The target is an HTH cro/C1-type domain-containing protein from Bacillales.

Target sequence: MKQEFHTQLRLLREERNMSLEDLSLKTRVGAGKLEQYEAGTEVPSVQTILKLSNALEVPASNLLDGLQVSS

Starting antibody Fv, numbered sequentially along each chain: VH: QVQLQQSGPRLVRPSQTLSLTCAISGDSVSGSVIFLSWIRQSPSRGLEWLGRTLLMDPPINKYAVSVESRITVNPDTSRNQFTLQLNSVTPEDTALYYCARREFPLVPTGTRFYWGQGTLVTVSS VL: QSALTQPASVSGSPGQSITISCTGTSSDVGGSYSFHWYQQHPDKAPKVLLYEDSYRASGVSSRFSGSKSGNTASLTISGLQAEDQADYHCQSTSIIEADVFGGGTKLTVL

Structure prediction before any mutation:
């Protein structure tokens, strides 16, 4: 049920038929950075998570829950 | 407006456990992302971050490497407070201890920072 | 980031502008870092001036501004006033990594 942050971000974006460039324009976050976030090689700041939450129209908790996924 | 009120002992003997409580009162913005932190200040070290909790269920904790073997931060939302426990203290733990809270509402420019009044803790035999 | 370097002291005359730097080391592990700036007068708790690199906290004069370039955050105080004499601290924060405070800068208004 809960997904890791990077997987959850990609699923939410794809469910909304948004490209990385679409999300980049909406958040003013570089598409290269978004790619890193979705690849799991970098975790964004709280501020960026809030921008993503707003652009994807989900509560911030939907993204933050991915930081609690146990292995 | 949120206010943080600290309580706890001001003198602790070496090898004992330092316990401090931070009580939270006032109105918070609903739905905010909240971090709770403990910081200490001394002439020799300046401001030193000790640890934080991201308020979630369960909470996500992070501690400074320098104290991670001795520290516990516990949120208690049912009592509107959070605590610091620092085990096996030495005189080097003498400092002015602060609790702090950061609130991130959905509006990015509305972030709020709150600090407690400070508790000077002396570790001495 | 494991350490933040600030100058130990800076000084300026009323009406001048001054800039306090805060330099960290690059880290490719973990997430992006945000920088915050605090003003501390004697015997008082730190008060936030700037957060998330450049946002001013509520009630903070527009004379205070912040920026970040690479691993260096900067606090600029324009139109320096006597009440600006205080200690200034920078802090880097992360959602998953440890937070770090700089060593602090004592600002003297001549």
């Amino acid at each position: 049920m809960k997904q890791e942050f990077h997987t959850q971000l990609r699923l939410l974006r794809e469910e909304r038929n948004m490209s990385l460039e679409d999300l980049s324009l909406k958040t003013r976050v570089g598409a290269g950075k978004l790619e890193q976030y979705e690849a799991g090689t970098e975790v964004p700041s709280v501020q960026t998570i809030l921008k993503l939450s707003n652009a994807l129209e989900v509560p911030a908790s939907n993204l933050l829950d991915g930081l609690q996924v146990s292995s | 407006q949120v206010q943080l009120q600290q309580s706890g002992p001001r003198l602790v003997r070496p090898s004992q456990t330092l316990s401090l409580t931070c009580a939270i009162s006032g109105d918070s913005v609903s739905g905010s992302v909240i971090f709770l932190s403990w910081i200490r200040q001394s002439p020799s070290r300046g401001l030193e971050w000790l640890g934080r909790t991201l308020l979630m269920d369960p909470p996500i904790n992070k501690y400074a490497v320098s104290v991670e073997s001795r520290i516990t931060v516990n949120p208690d939302t049912s009592r509107n407070q959070f605590t610091l426990q620092l085990n096996s203290v030495t005189p080097e733990d003498t400092a002015l201890y602060y609790c702090a809270r950061r609130e991130f509402p959905l509006v990015p420019t509305g972030t709020r920072f709150y600090w407690g009044q400070g508790t000077l803790v002396t570790v001495s035999s | 980031q494991s350490a933040l370097t600030q100058p130990a002291s800076v000084s300026g005359s009323p009406g001048q502008s001054i800039t306090i730097s805060c330099t960290g080391t690059s880290s490719d592990v973990g997430g992006s870092y945000s920088f915050h700036w605090y003003q501390q007068h004697p015997d008082k708790a730190p008060k936030v001036l700037l957060y998330e690199d450049s946002y001013r906290a509520s009630g903070v004069s527009s004379r205070f501004s912040g920026s970040k370039s690479g691993n260096t955050a900067s606090l600029t105080i324009s139109g320096l006033q006597a009440e600006d004499q205080a200690d200034y601290h920078c802090q880097s924060t992360s959602i998953i990594e440890a937070d770090v405070f700089g060593g602090g800068t004592k600002l003297t208004v001549l």

Every structure and binding outcome here comes from computation, not from experimental measurement.

Q: What does heavy-chain p.Met56Lys, in CDR-H2, do to the starting design?

A: It is predicted to strengthen binding. Methionine rests against target Leu64, Asp65 and Gln68. Lysine keeps the Leu64 contact and forms a salt bridge with Asp65, a likely source of the gain, although several other contacts also shift. This variant becomes the running best.

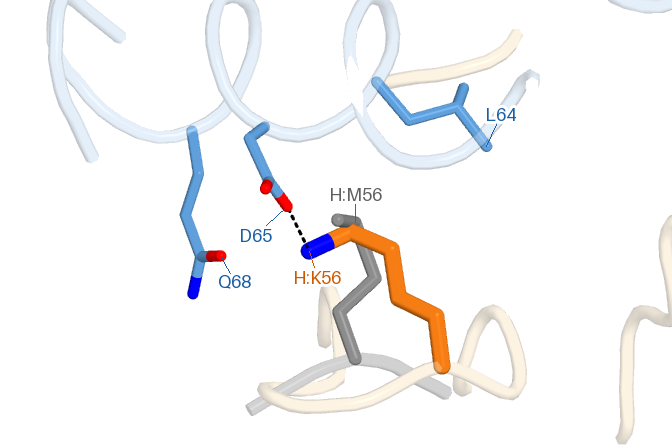
Heavy-chain p.Met56Lys, with the old side chain gray, the new one orange, and target Leu64, Asp65 and Gln68 blue. Only one of the repeated predictions is pictured each time, with dashes for its possible hydrogen bonds; some don't hold up in repeat predictions, and the text doesn't count them.

Q: What happens when heavy-chain p.Ile60Glu is paired with light-chain p.Ile96Thr?

A: Predicted affinity is lower, and the pair is dropped. The heavy-chain isoleucine touches target Gln68, and the light-chain one target Leu67. More polar replacements may sacrifice that packing, but the variant cannot be placed reliably, and neither swap can be blamed individually.

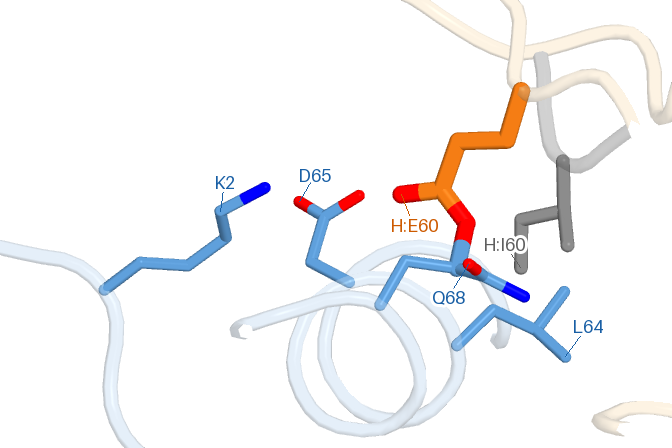
Heavy-chain p.Ile60Glu with target Leu64, Asp65 and Gln68.

Q: How does light-chain p.Gly31Ser, in CDR-L1, fare?

A: Predicted binding is essentially unchanged, so glycine stays. Glycine grazes target Lys33 and Glu42, while serine grazes target Val43. Packing gained elsewhere may be offset by heavy-chain Leu106 losing target Leu50 and Asn54.

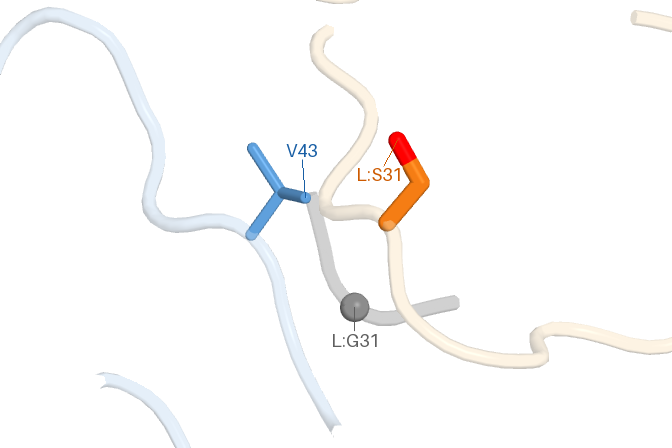
Light-chain p.Gly31Ser near target Val43, with the old binder laid onto the new pose.

Q: What about light-chain p.Ser34Arg together with light-chain p.Ile95Asp?

A: The predicted effect is strongly negative. Light-chain Ser34 only brushes target Ser45, but Ile95, in CDR-L3, nestles against target Val46, Leu64 and Leu67. A charge among those hydrophobic residues is probably costly, though arginine's bulk could also matter, and no dependable structure emerges.

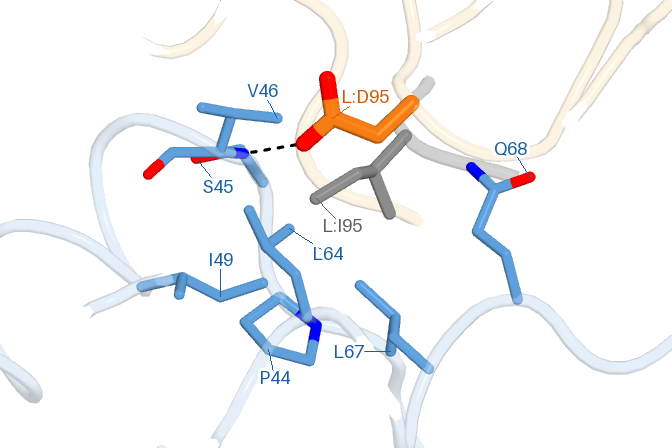
Light-chain p.Ile95Asp with target Val46, Leu64 and Leu67.

Q: What follows from reversing a charge with heavy-chain p.Lys56Asp?

A: This is predicted to weaken binding greatly. Lysine lies along target Leu64 and pairs with target Asp65. The new contacts are uncertain, but aspartate cannot make that salt bridge and would plausibly repel Asp65.

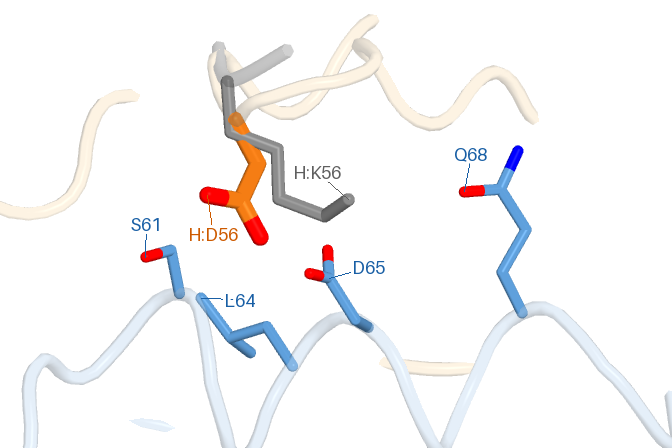
Heavy-chain p.Lys56Asp laid onto the earlier pose, with target Leu64, Asp65 and Gln68.

Q: How do heavy-chain p.Phe104His and light-chain p.Ser32Met do together?

A: They score far below the running best. Heavy-chain Phe104, in CDR-H3, leans on target Val46, and light-chain Ser32 on target Val43. A more polar ring or a longer side chain could disturb these contacts, but this step neither separates the swaps nor yields a trustworthy pose.

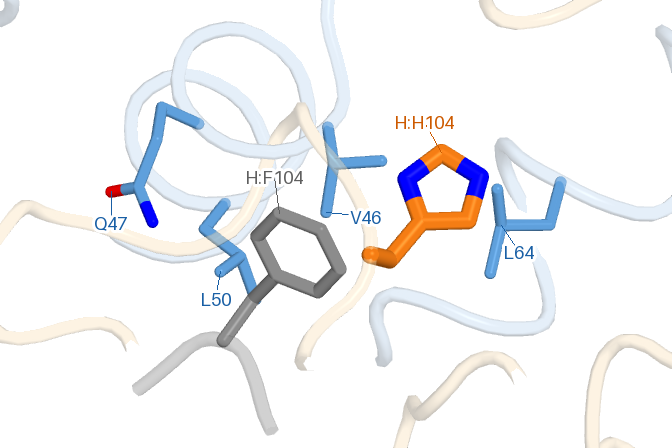
Heavy-chain p.Phe104His laid onto the earlier pose, with target Val46, Gln47 and Leu50.

Q: What does heavy-chain p.Pro58Tyr do in CDR-H2?

A: It is predicted to diminish binding sharply. Proline scarcely reaches target Asp65 and Gln68, and tyrosine's placement is unclear, so contacts do not explain the loss. Proline's rigid backbone may help shape the loop.

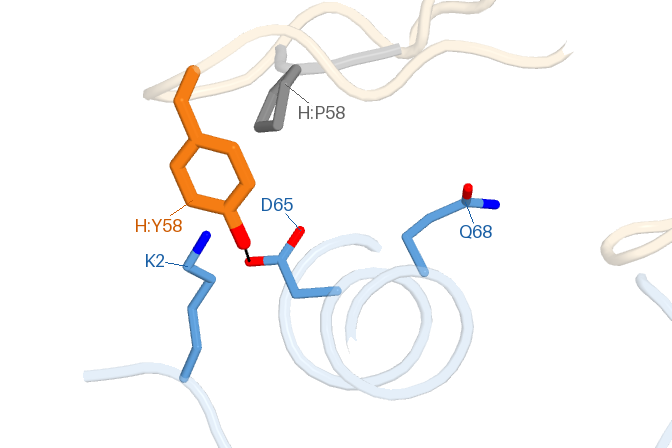
Heavy-chain p.Pro58Tyr with target Lys2, Asp65 and Gln68.

Q: And heavy-chain p.Phe104His on its own?

A: Predicted affinity is lower. The bound arrangement is unresolved, but polar histidine probably suits target Val46 less well than phenylalanine does. The drop is smaller than with light-chain p.Ser32Met included, suggesting that the methionine adds its own cost in that pair.

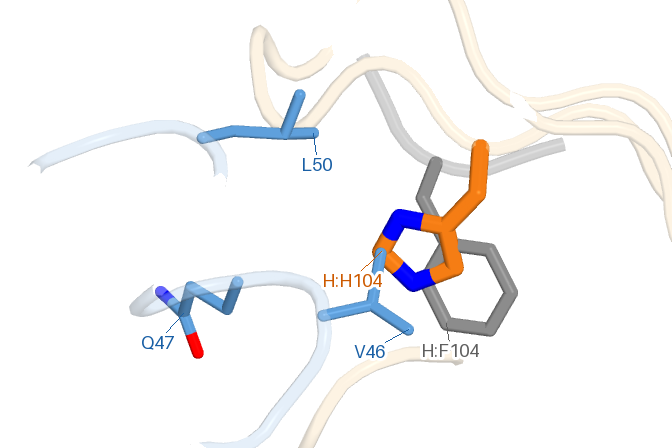
Heavy-chain p.Phe104His with target Val46, Gln47 and Leu50.

Q: Where does heavy-chain p.Pro59Asn land?

A: It scores far below the running best. This CDR-H2 proline hydrogen-bonds to target Gln68 through its backbone. Asparagine allows more backbone freedom and may loosen that geometry, although there is no reliable model to show it.

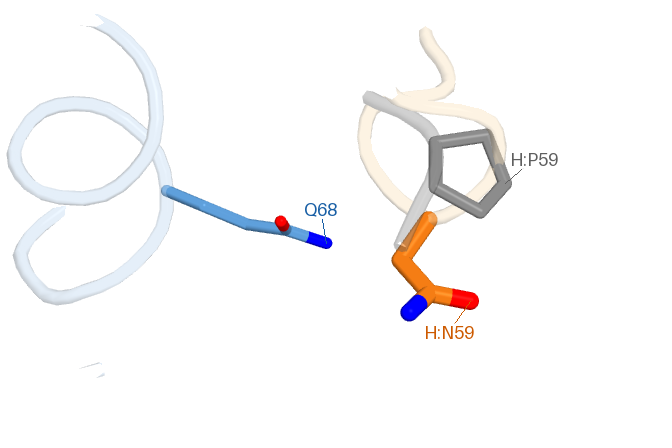
Heavy-chain p.Pro59Asn laid onto the earlier pose, with target Gln68.

Q: What is the effect of heavy-chain p.Phe35Ser, in CDR-H1?

A: Predicted affinity is much lower. Phenylalanine presses against target Val46. Serine's position is uncertain, but such a small, polar side chain is unlikely to replace the ring's hydrophobic surface.

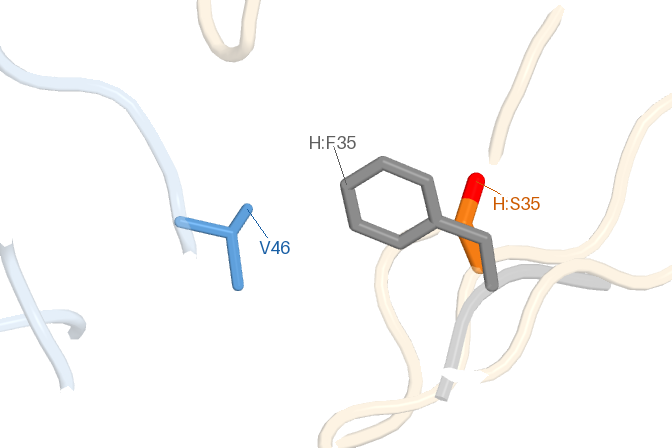
Heavy-chain p.Phe35Ser with target Val46.

Q: How does heavy-chain p.Lys56Arg compare with the running best?

A: The predicted effect is negative. Arginine keeps the positive charge, so charge alone seems insufficient. Lysine's slimmer tip may fit better between target Leu64 and Asp65, though arginine's contacts cannot be assigned.

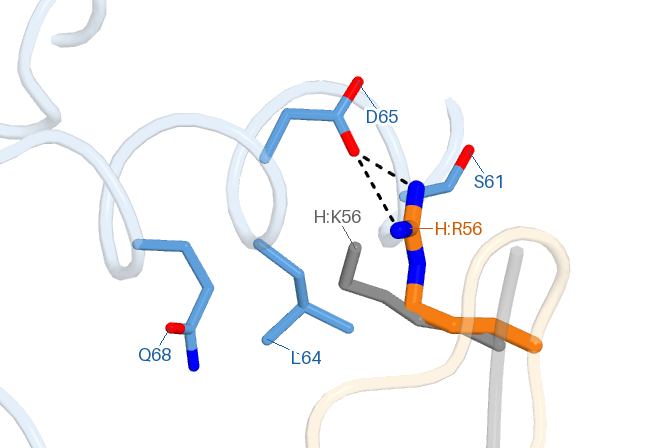
Heavy-chain p.Lys56Arg with target Leu64, Asp65 and Gln68.

Q: What comes of light-chain p.Gly31His?

A: It scores about level with the running best and is not kept. Glycine's faint contacts with target Lys33 and Glu42 give way to no consistent contact, while light-chain Ile96 picks up target Val43. The ring seems tolerated without contributing.

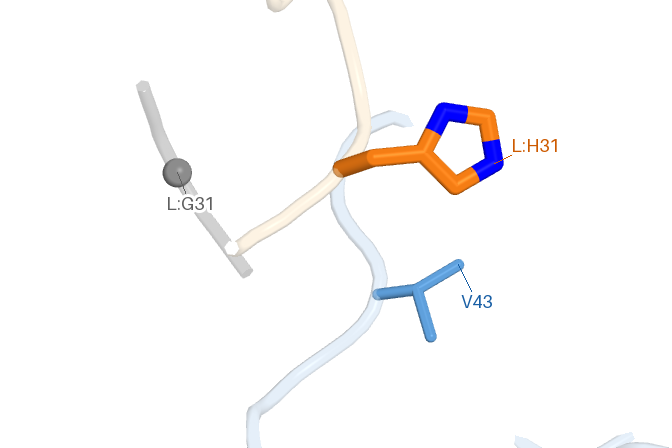
Light-chain p.Gly31His near target Val43, with the old binder laid onto the new pose.

Q: What does heavy-chain p.Phe104Ser do?

A: It is predicted to weaken binding severely, more than histidine does. No convincing pose results, but serine gives up both bulk and hydrophobicity, which probably leaves target Val46 poorly covered.

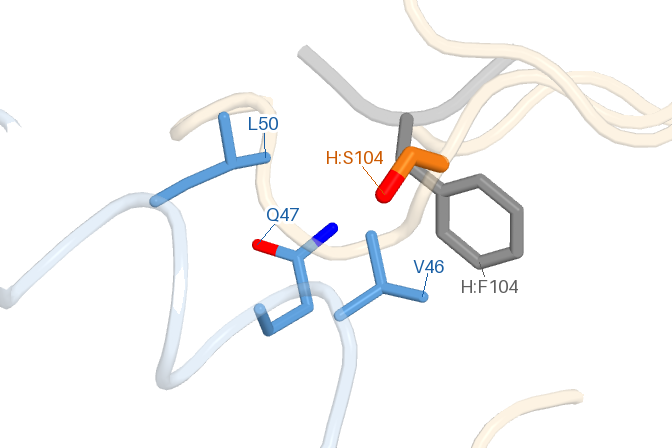
Heavy-chain p.Phe104Ser laid onto the earlier pose, with target Val46, Gln47 and Leu50.

Q: How does heavy-chain p.Thr111Ile, in CDR-H3, turn out?

A: The predicted effect is neutral, and threonine stays. Removing the hydroxyl trades a hydrogen bond to target Gln47 for packing against the same residue. Heavy-chain Leu106 also loses touch with target Leu50 and Asn54.

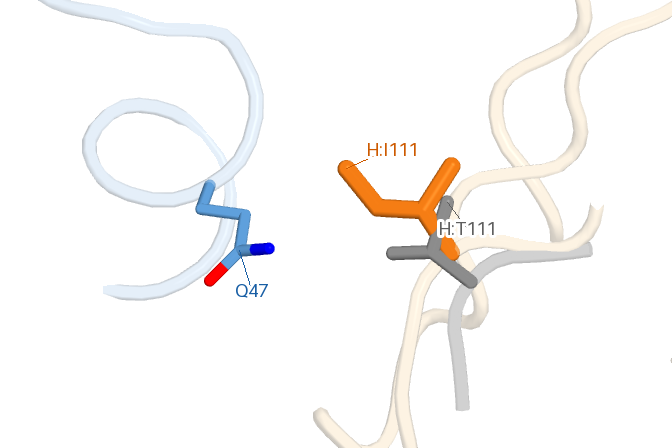
Heavy-chain p.Thr111Ile with target Gln47.

Q: What happens with heavy-chain p.Phe104Val plus light-chain p.Ser34Glu?

A: The pair is predicted to boost binding greatly, and both swaps enter the running best. Valine keeps phenylalanine's contact with target Val46 and adds target Gln47. Glutamate settles against target Ser45, which serine only skims, and heavy-chain Leu106 gains target Lys51. Valine's compact hydrophobic shape and glutamate's longer reach may each help, but this step cannot divide the credit.

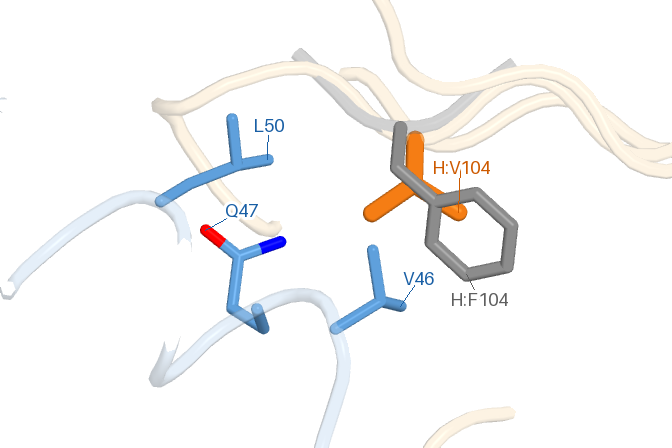
Heavy-chain p.Phe104Val with target Val46, Gln47 and Leu50.

Q: What does light-chain p.Ile95Phe bring?

A: Predicted affinity is far lower. Isoleucine fits against target Val46 and Leu67. Phenylalanine is also hydrophobic, so its larger, flat ring may be the wrong shape for the space, though its placement remains unresolved.

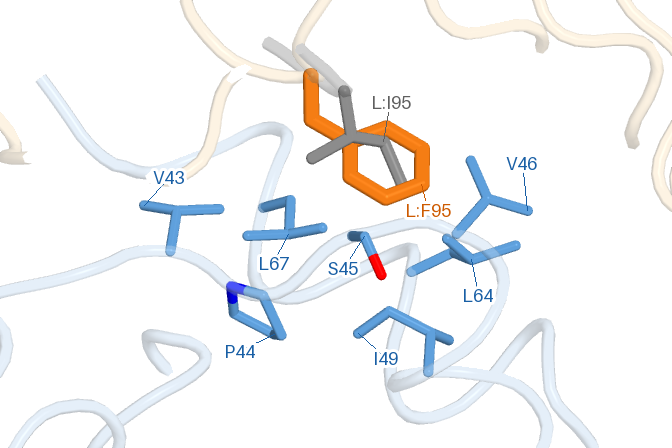
Light-chain p.Ile95Phe with target Val46, Leu64 and Leu67.

Q: How does light-chain p.Gly31Ser fare on the present running best?

A: Predicted affinity is higher, and the swap is carried forward. Glycine grazes target Glu42, and serine grazes both Glu42 and Val43. The clearer changes lie elsewhere: light-chain Ser32 hydrogen-bonds to target Glu42, heavy-chain Leu106 gains a backbone hydrogen bond to target Gln47, and heavy-chain Ile60 meets target Leu67. Since the same swap is neutral in an earlier step, the benefit appears to depend on the surrounding sequence.

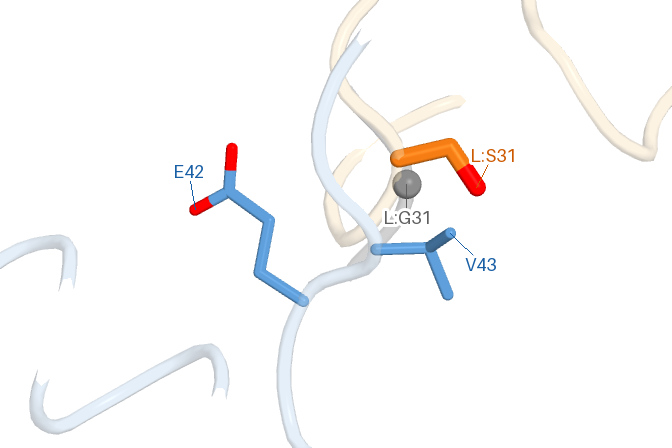
Light-chain p.Gly31Ser with target Glu42 and Val43.

Q: What about light-chain p.Glu52His, in CDR-L2?

A: It is predicted to diminish binding. Glutamate hardly touches target Gln47, whereas histidine both packs against it and hydrogen-bonds to it. However, heavy-chain Pro108 loses target Gln47 and light-chain Ser32 loses target Ser45, which may outweigh the local gain.

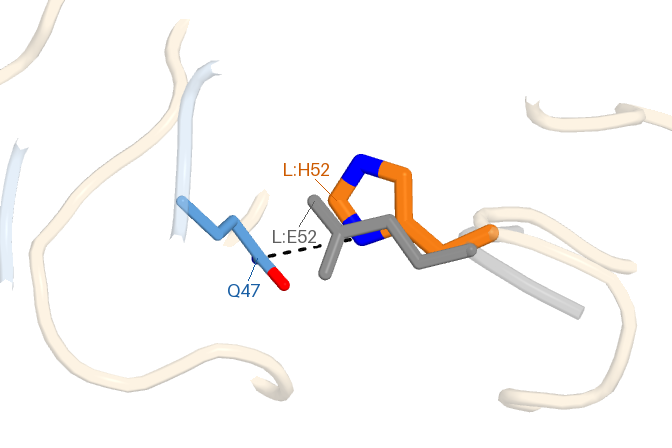
Light-chain p.Glu52His with target Gln47.

The best design overall carries heavy-chain p.Met56Lys and p.Phe104Val with light-chain p.Gly31Ser and p.Ser34Glu. It scores far above the start, and its interface is predicted with moderate confidence.

Final sequence: VH: QVQLQQSGPRLVRPSQTLSLTCAISGDSVSGSVIFLSWIRQSPSRGLEWLGRTLLKDPPINKYAVSVESRITVNPDTSRNQFTLQLNSVTPEDTALYYCARREVPLVPTGTRFYWGQGTLVTVSS VL: QSALTQPASVSGSPGQSITISCTGTSSDVGSSYEFHWYQQHPDKAPKVLLYEDSYRASGVSSRFSGSKSGNTASLTISGLQAEDQADYHCQSTSIIEADVFGGGTKLTVL

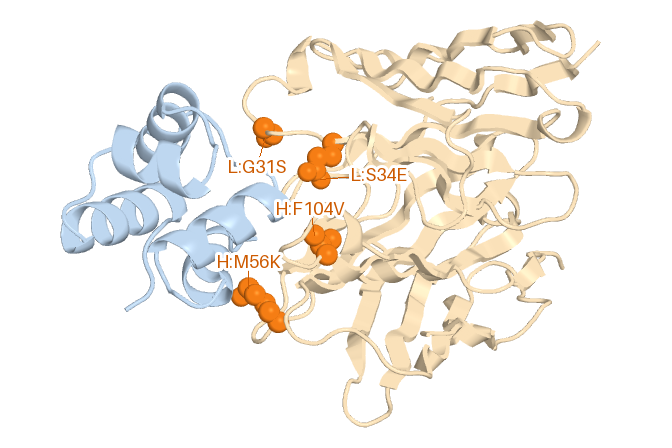
The final complex, with the target pale blue, the binder pale orange, and side chains that differ from the start as orange spheres.

For this target, the predictions favor well-fitted hydrophobic side chains around its Val46: phenylalanine at heavy-chain 35, valine at heavy-chain 104 and isoleucine at light-chain 95, which also reaches target Leu67. They favor lysine at heavy-chain 56, spanning target Leu64 and Asp65, and prolines at heavy-chain 58 and 59. Along target Glu42 to Ser45, they favor small, polar serines at light-chain 31 and 32, plus glutamate at light-chain 34, tested only alongside heavy-chain Val104.

They argue against polar replacements around target Val46, aspartate or arginine at heavy-chain 56, an aromatic ring at light-chain 95 and histidine at light-chain 52.